# Variants of a minibinder against the IS621 transposase

A cysteine on a β-strand sits at the center of this site on the IS621 transposase from Gammaproteobacteria, with a histidine and a tyrosine close by. All structures and binding outcomes described here are computed rather than measured, and they may be mistaken.

Target sequence: MVSLWKHELHYIGIDTAKEKLDVDVLRPDGRHRTKKFANTTKGHDELVSWLKGHKIDHAHICIEATGTYMEPVAECLYDAGLHSVSH

Starting minibinder, 93 residues: SNPAERWAELLPRLAEAAGIDINDIVIFVPSSEEGYLGLYDSQGRLLKESSPEEREQIRAALARKRAADPNAKLTADEAMELWIEMLERKRAQ

Predicted complex (target, then binder):
């Protein structure tokens, strides 16, 4: 039950491949922000910084992967997820 | 066609079928090869995951596609839709 809070939620789809991440952020107003990142530690850090720069603090995240290429991204987002949900 | 739009379209139906408050769902992890589908909250706690039976059905759907095309894959939204349908059938019982 969250009817007492006004939280603006973003929907984030992440398509992972061996070398690339395709990120699509659907904003609460229906507009999109998209960006590609390297599927590397540096690229994951850049993704987190990019999300924080847009002040995304609540999101529904779907991480689509082929094989195991998404595991490092999911871990990075989870470790940084202190900004995706408030307590 | 946009990944986030597909995710946004299906998530309310998944939350309803799973009996979960959509606002608790932070991360969805589809792994079509294993048939694993997991929903997690803001603290990394598991809210729901595919059962062994549901995993077997998802793997069977992938295997059927691969009988026609060995390189076929299930997309995250295809796997999610299958899981929603399975959950909806269980709730209707």
């Amino acid at each position: 039950m969250v009817s007492l809070w006004k939280h603006e939620l973003h929907y984030i789809g992440i398509d992972t491949a061996k070398e690339k991440l395709d990120v699509d952020v659907l904003r609460p107003d229906g507009r999109h922000r998209t960006k590609k990142f390297a599927n590397t530690t540096k690229g994951h850090d850049e993704l987190v910084s990019w999300l924080k720069g847009h002040k995304i603090d609540h999101a529904h995240i779907c991480i689509e992967a082929t094989g195991t290429y998404m595991e490092p991204v999911a871990e990075c987002l989870y470790d940084a997820g202190l900004h995706s949900v408030s307590h | 066609s946009n990944p986030a739009e597909r995710w946004a379209e299906l998530l309310p139906r998944l939350a309803e079928a799973a009996g979960i408050d959509i606002n608790d769902i932070v991360i969805f992890v589809p792994s079509s090869e294993e048939g694993y589908l997991g929903l997690y909250d803001s603290q990394g706690r598991l809210l729901k995951e595919s059962s062994p039976e549901e995993r077997e059905q998802i793997r069977a759907a992938l295997a059927r596609k691969r009988a026609a095309d060995p390189n076929a894959k299930l997309t995250a939204d295809e796997a999610m839709e299958l899981w929603i349908e399975m959950l909806e059938r269980k709730r209707a019982q």

The binder's first strand pairs with the backbone of target Ile61 and Ile63, on either side of Cys62, while its first helix lies across target Tyr11, Asp24, Leu26, His32 and His60. Each variant is made from the best design so far, called the working design, and is compared with it.

## 1. R6K/S31D

R6K/S31D leaves the modelled interaction essentially unchanged and is not kept. Binder position 6 in the first helix and position 31 in the first strand make no persistent target contact before or after, which probably explains the tolerance.

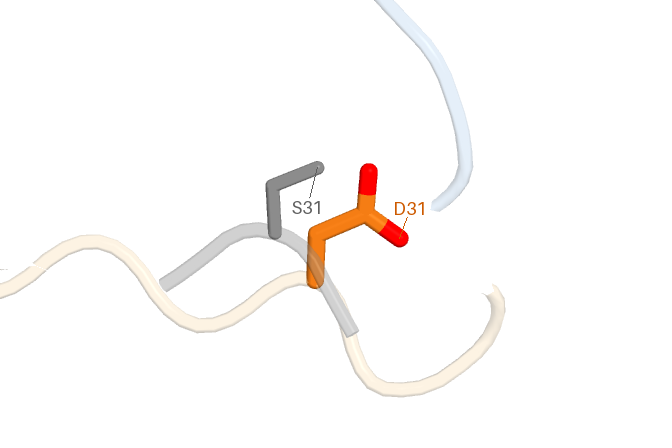
S31D, with no target residue near enough to draw; close-ups show old side chains in gray, new ones in orange and target residues in blue. Dashes in these pictures mark polar contacts in a single prediction; only those that persist from model to model count as bonds in the text.

## 2. I22T/F28Y

The calculation is indifferent to I22T/F28Y, and the working design stands. Binder loop position 22 only grazes target His60 with either side chain. Binder Tyr28 keeps the strand pairing and the packing against target Cys62, so its added hydroxyl appears to be accommodated.

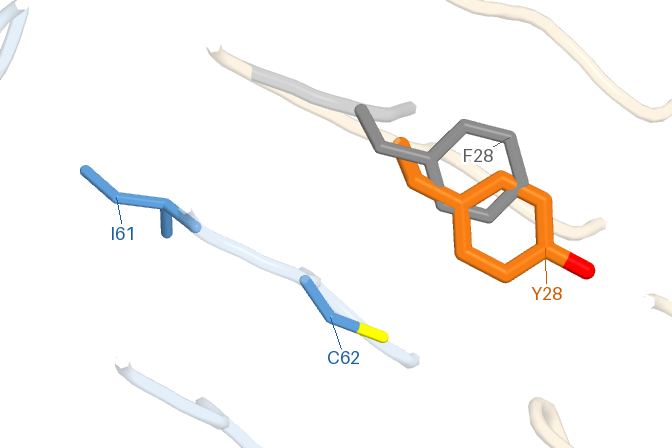
F28Y beside target Ile61 and Cys62.

## 3. D21I/V29I

D21I/V29I performs about like the working design in silico and is set aside. Binder loop position 21 remains without steady contact, while strand position 29 trades packing on target Met70 for a glancing touch of Ala65. The pose shifts, and binder Ile25 gains packing on target Ile61 and Ile63, perhaps offsetting contacts lost by the first helix.

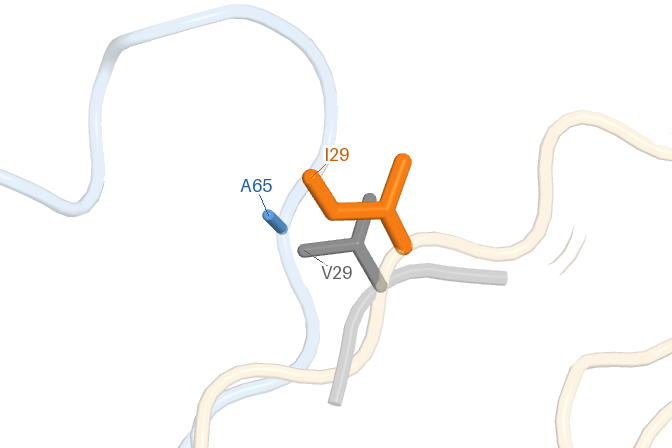
V29I near target Ala65, with the old binder laid onto the new pose.

## 4. W7Y/F28R

W7Y/F28R is disfavored by the calculation and is dropped. In the working design, Trp7 of the first helix rests against target Tyr11, His60, Ile61 and Cys62, and binder Phe28 also covers that cysteine. The variant cannot be placed reliably, so its contacts offer no explanation, although added polarity at this patch is a plausible cost.

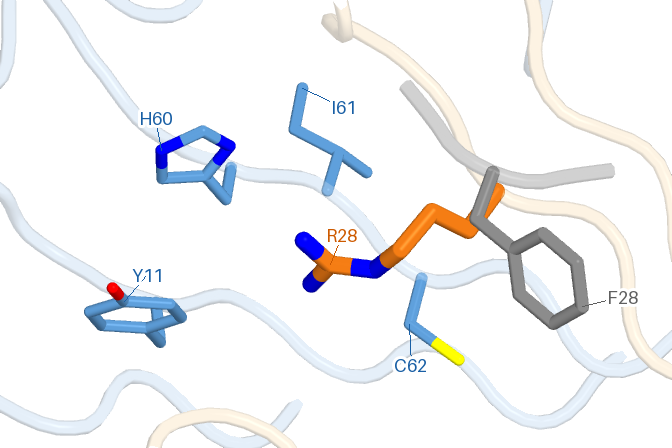
F28R with target Tyr11, His60, Ile61 and Cys62.

## 5. W7F/F28M

With W7F/F28M the modelled interaction gets much stronger, and this becomes the working design. Binder Phe7 keeps the packing partners of tryptophan without its hydrogen bond to the target His60 backbone, and binder Met28 preserves the strand contacts. Binder Asn23 and Val26 gain packing on target Val85 and Ser84, respectively. A smaller ring and a flexible nonpolar chain may fit better around target Cys62, but neither edit can be credited alone.

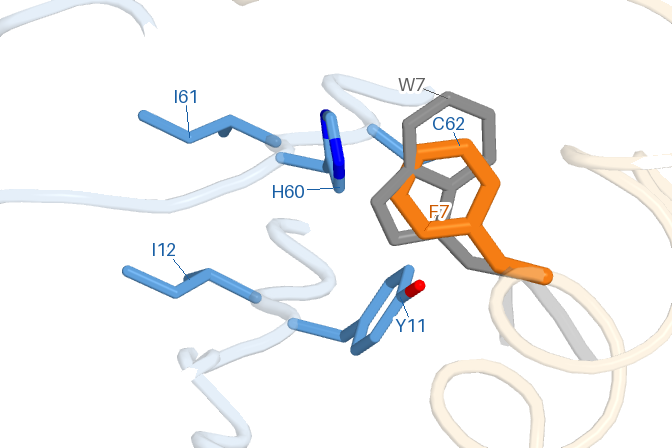
W7F among target Tyr11, Ile12, His60, Ile61 and Cys62.

## 6. F7Y/M28I

F7Y/M28I is far inferior by the score and is not retained. Binder Tyr7 packs against target Gly13 and Cys62, giving up Tyr11, His60 and Ile61, whereas binder Ile28 keeps the contacts of methionine. The displaced ring suggests a poorer fit, which could stem from the hydroxyl, the branched isoleucine or both.

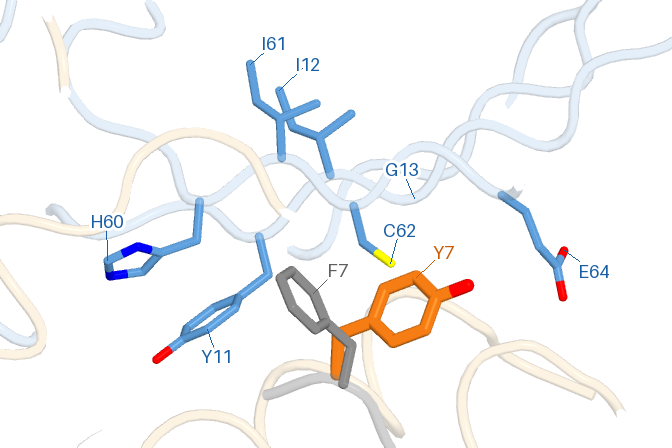
F7Y with target residues including Tyr11, Gly13, His60 and Cys62.

## 7. L11V/Y40D

The calculation strongly disfavors L11V/Y40D, so neither edit is kept. In the binder's first helix, the shorter Val11 contacts target Tyr11 instead of His60. In its second strand, Asp40 gains a hydrogen bond to target Tyr78, which the old ring only brushed. Packing lost at target His60, Glu64, Ser84 and Val85 may outweigh that bond.

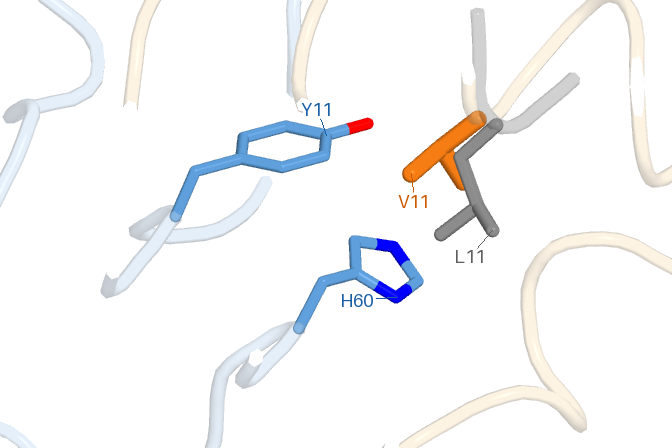
L11V beside target Tyr11 and His60.

## 8. N23D/V26G

N23D/V26G underperforms in silico and is discarded. Binder loop residue 23 moves from target Val85 to Trp5. Binder Gly26 still pairs with target Ile61 but has no side chain to lay against His83 and Ser84. Glycine also tends to destabilize strands, which may add to the cost.

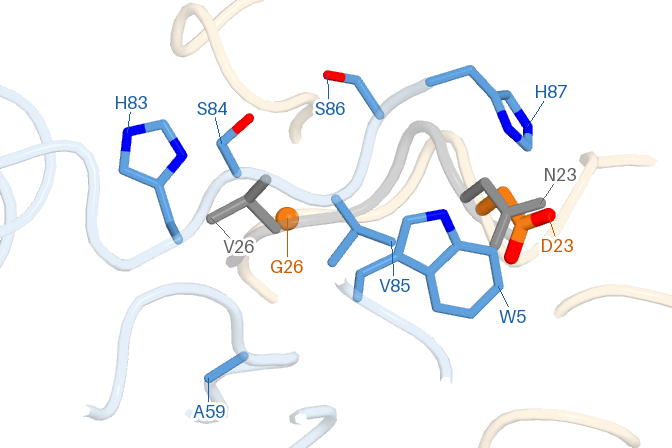
N23D/V26G with target residues including Trp5, His83, Ser84 and Val85.

## 9. V26E/I27A

The modelled interaction gets weaker with V26E/I27A, and the working design stays. Binder Glu26 keeps its backbone pairing but loses packing on target His83 and Ser84. Binder Ile27 had rested on target Ile61, Ile63 and Tyr78, a surface that alanine scarcely reaches. Reduced nonpolar burial is the likely cause.

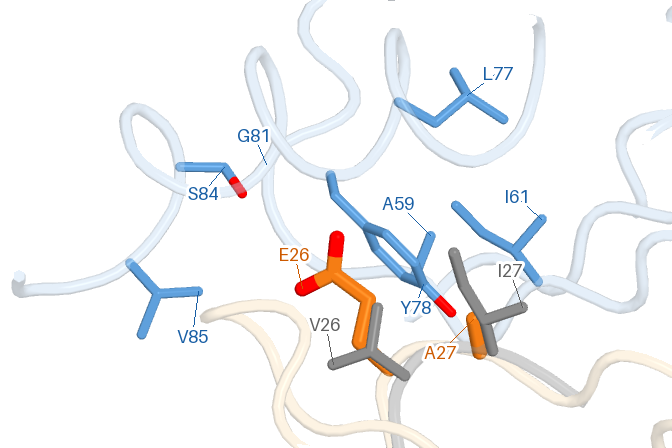
V26E/I27A facing target residues including Ile61, Leu77, Tyr78 and Ser84.

## 10. F7Y/I27L

F7Y/I27L is computed to be unfavorable and is not adopted. Both binder residues keep their packing partners, and Tyr7 adds a hydrogen bond to the target Ile61 backbone, although packing on target Ser84 and Val85 is lost elsewhere. The local contacts do not explain the result; burying a hydroxyl or reshaping the strand side chain may carry a penalty.

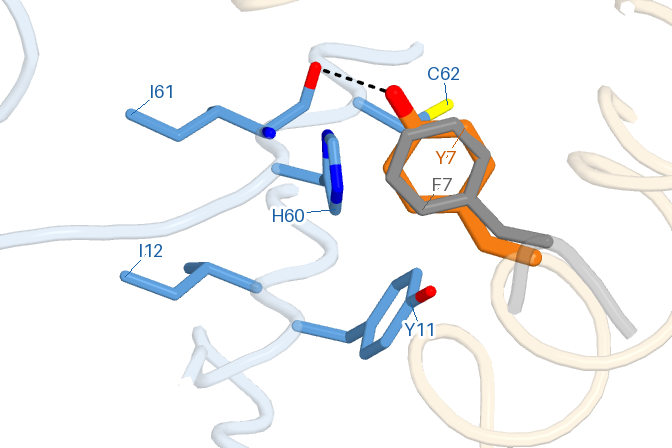
F7Y among target Tyr11, Ile12, His60, Ile61 and Cys62.

## 11. N2S/P3M

N2S/P3M outperforms the working design in silico and replaces it. Near the binder's N terminus, Ser2 maintains the hydrogen bond to target Asp24. At the start of the first helix, Met3 lightly touches target Cys62, where proline had no steady contact in the preceding design. The longer nonpolar chain may help, but so small a change in contacts explains little.

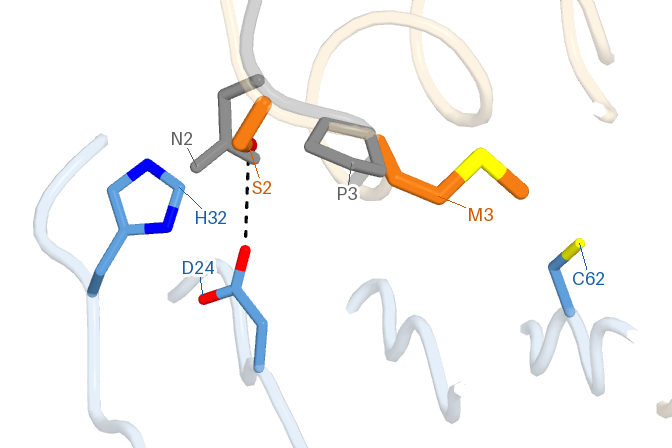
N2S/P3M near target Asp24, His32 and Cys62.

## 12. F7K/G44R

By the score, F7K/G44R is greatly inferior, and it is dropped. No dependable pose is obtained. Binder loop residue Gly44 had only skimmed target Tyr78, whereas binder Phe7 had filled the patch around target Cys62. A charge in place of that ring is a likely liability, though the arginine may contribute.

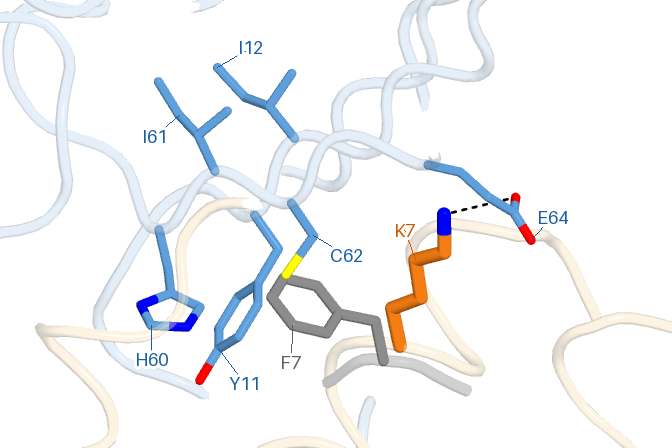
F7K with target residues including Tyr11, His60, Cys62 and Glu64.

## 13. F7N/A76T

F7N/A76T makes the modelled interaction much weaker and is not kept. Binder Asn7 retains target Cys62 but loses Tyr11, His60 and Ile61. In the binder's third helix, Thr76 hydrogen-bonds to target Glu64 without the packing that alanine provided. A small amide seems a poor substitute for a broad nonpolar ring.

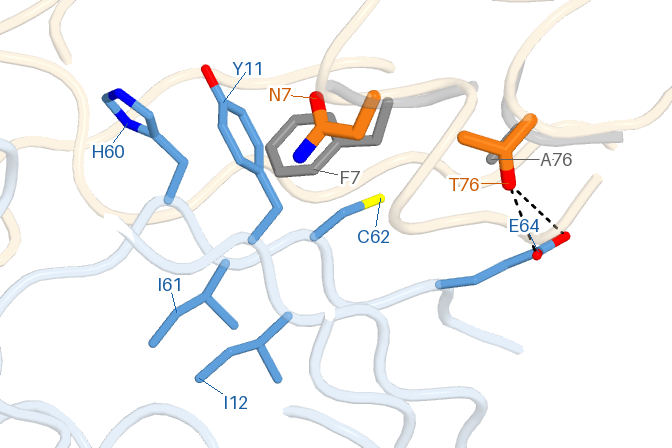
F7N/A76T with target residues including Tyr11, His60, Cys62 and Glu64.

## 14. N23S/V26D

N23S/V26D is computed to be roughly neutral, leaving the working design in place. Binder Ser23 lets go of target Ser84 and Val85, while binder Asp26 stays against target His83 and adds a hydrogen bond to it. That bond may offset the losses, and it was absent with glutamate at this position.

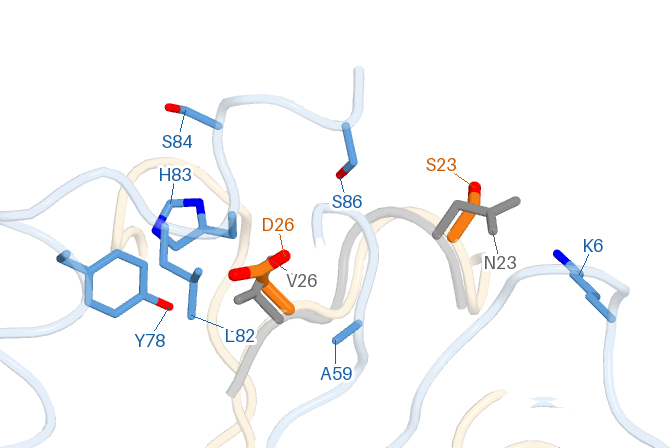
N23S/V26D near target residues including Tyr78, Leu82, His83 and Ser84.

## 15. V26F/P30Y

The calculation favors V26F/P30Y, and both edits are carried forward. Binder Phe26 extends the packing of valine from target His83 and Ser84 to Ile61, Tyr78 and Leu82. Binder Tyr30, which has the backbone NH that proline lacks, pairs with target Ile63 as well as Ala65. Wider nonpolar coverage and fuller strand pairing may both contribute.

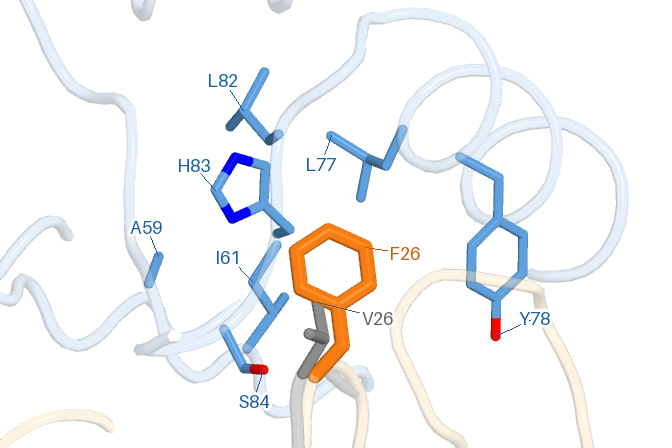
V26F among target residues including Ile61, Tyr78, Leu82, His83 and Ser84.

## 16. N23G/D24P

N23G/D24P is about level with the working design by the score and is set aside. Both new binder loop residues hydrogen-bond through their backbones to target Ser84, and binder Gly23 also pairs with target Val85. Binder Ser42 loses its hold on target His83 and Ser84, so gains and losses may cancel.

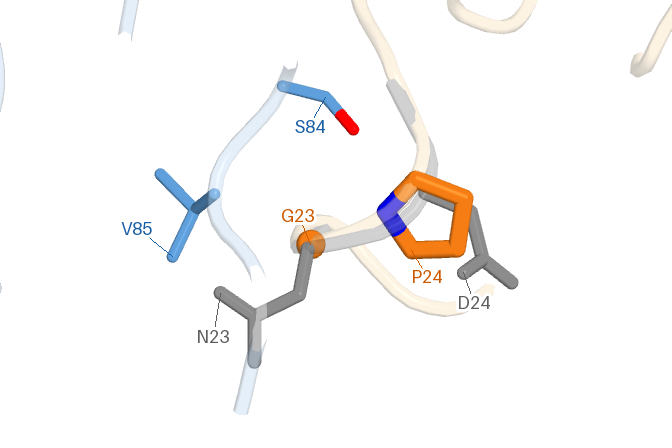
N23G/D24P beside target Ser84 and Val85.

## 17. E5I/I25S

In silico, E5I/I25S underperforms by a wide margin and is discarded. In the binder's first helix, Ile5 keeps the packing on target Leu26 and His32 but cannot hydrogen-bond to the histidine. Binder loop residue 25 exchanges its bond to target His60 for bonds to His58, Ala59 and His83, while binder Asn23 and Phe26 lose contacts. The new polar bonds apparently fail to compensate.

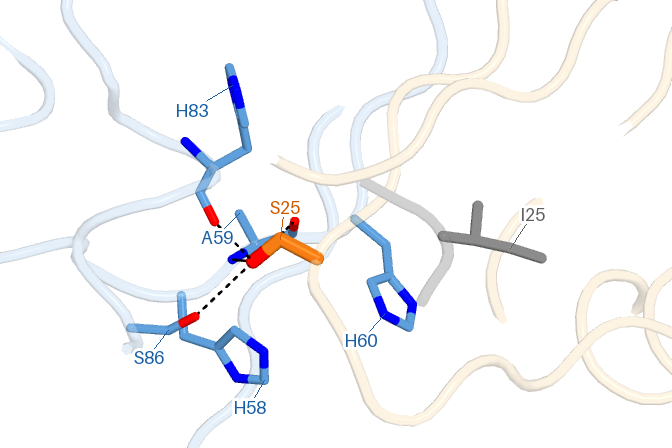
I25S near target His58, Ala59, His60 and His83, with the old binder laid onto the new pose.

## 18. Y30R/A76L

The modelled interaction hardly changes with Y30R/A76L, which is not retained. Binder Arg30 keeps the backbone pairing and adds a salt bridge to target Glu64, and binder Leu76 settles against target Cys62. Contacts lost at target Ser84 may balance these additions, or the backbone at binder position 30 may matter more than its side chain.

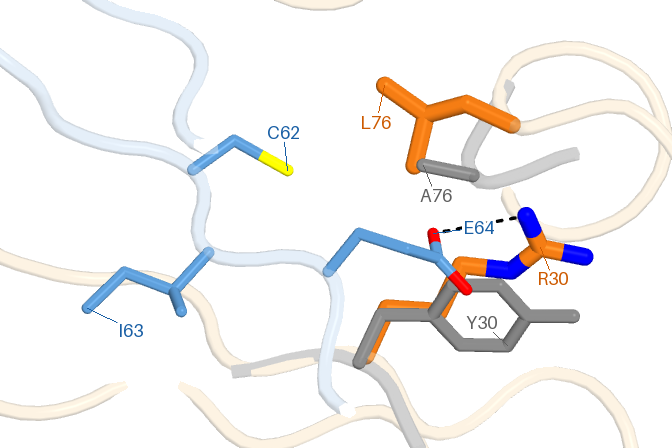
Y30R/A76L beside target Cys62, Ile63 and Glu64.

## The final design and what the target wants

The best design overall is variant 15, which carries N2S/P3M/W7F/V26F/F28M/P30Y. It is far superior to the start by the score, and its interface is predicted with confidence.

Final sequence: SSMAERFAELLPRLAEAAGIDINDIFIMVYSSEEGYLGLYDSQGRLLKESSPEEREQIRAALARKRAADPNAKLTADEAMELWIEMLERKRAQ

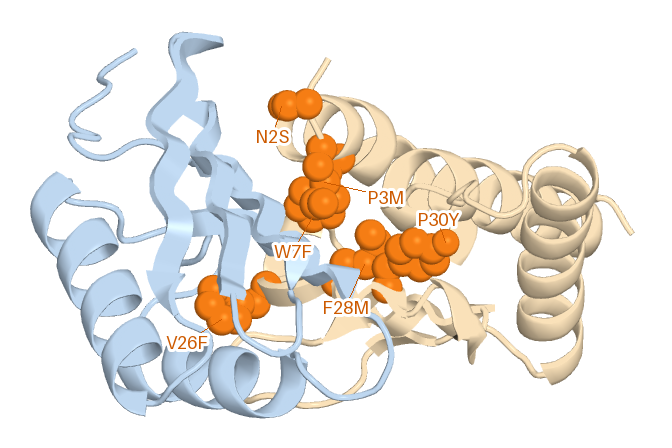
The final complex, with the target in pale blue, the binder in pale orange and side chains that differ from the start as orange spheres.

The predictions favor a binder strand that pairs with target Ile61, Ile63 and Ala65 and covers the neighboring surface with nonpolar side chains. Binder Phe26 and Ile27 serve the patch around target Ile61 and Tyr78, and binder Met28 covers target Cys62. Binder position 30 appears to need a backbone free to pair, which tyrosine and arginine both supply.

On the binder's first helix, the predictions favor phenylalanine at position 7, set against target Tyr11, His60, Ile61 and Cys62. Binder Leu11 reaches target His60, and binder Met3 lies across target Gly13 to Asp15, Cys62 and Glu64 in the final model. Polar groups suit the rim, where binder Ser2 and Glu5 hydrogen-bond to target Asp24 and His32, respectively.

The calculation disfavors variants with a hydroxyl, amide or charge at binder position 7, arginine at 28, isoleucine at 5, glycine or glutamate at 26, or shortened side chains at 11, 25 and 27. Because every variant combines two edits, these assignments remain inferences. Across the series, an added hydrogen bond or salt bridge is no assurance of stronger predicted binding, especially when packing is lost alongside it.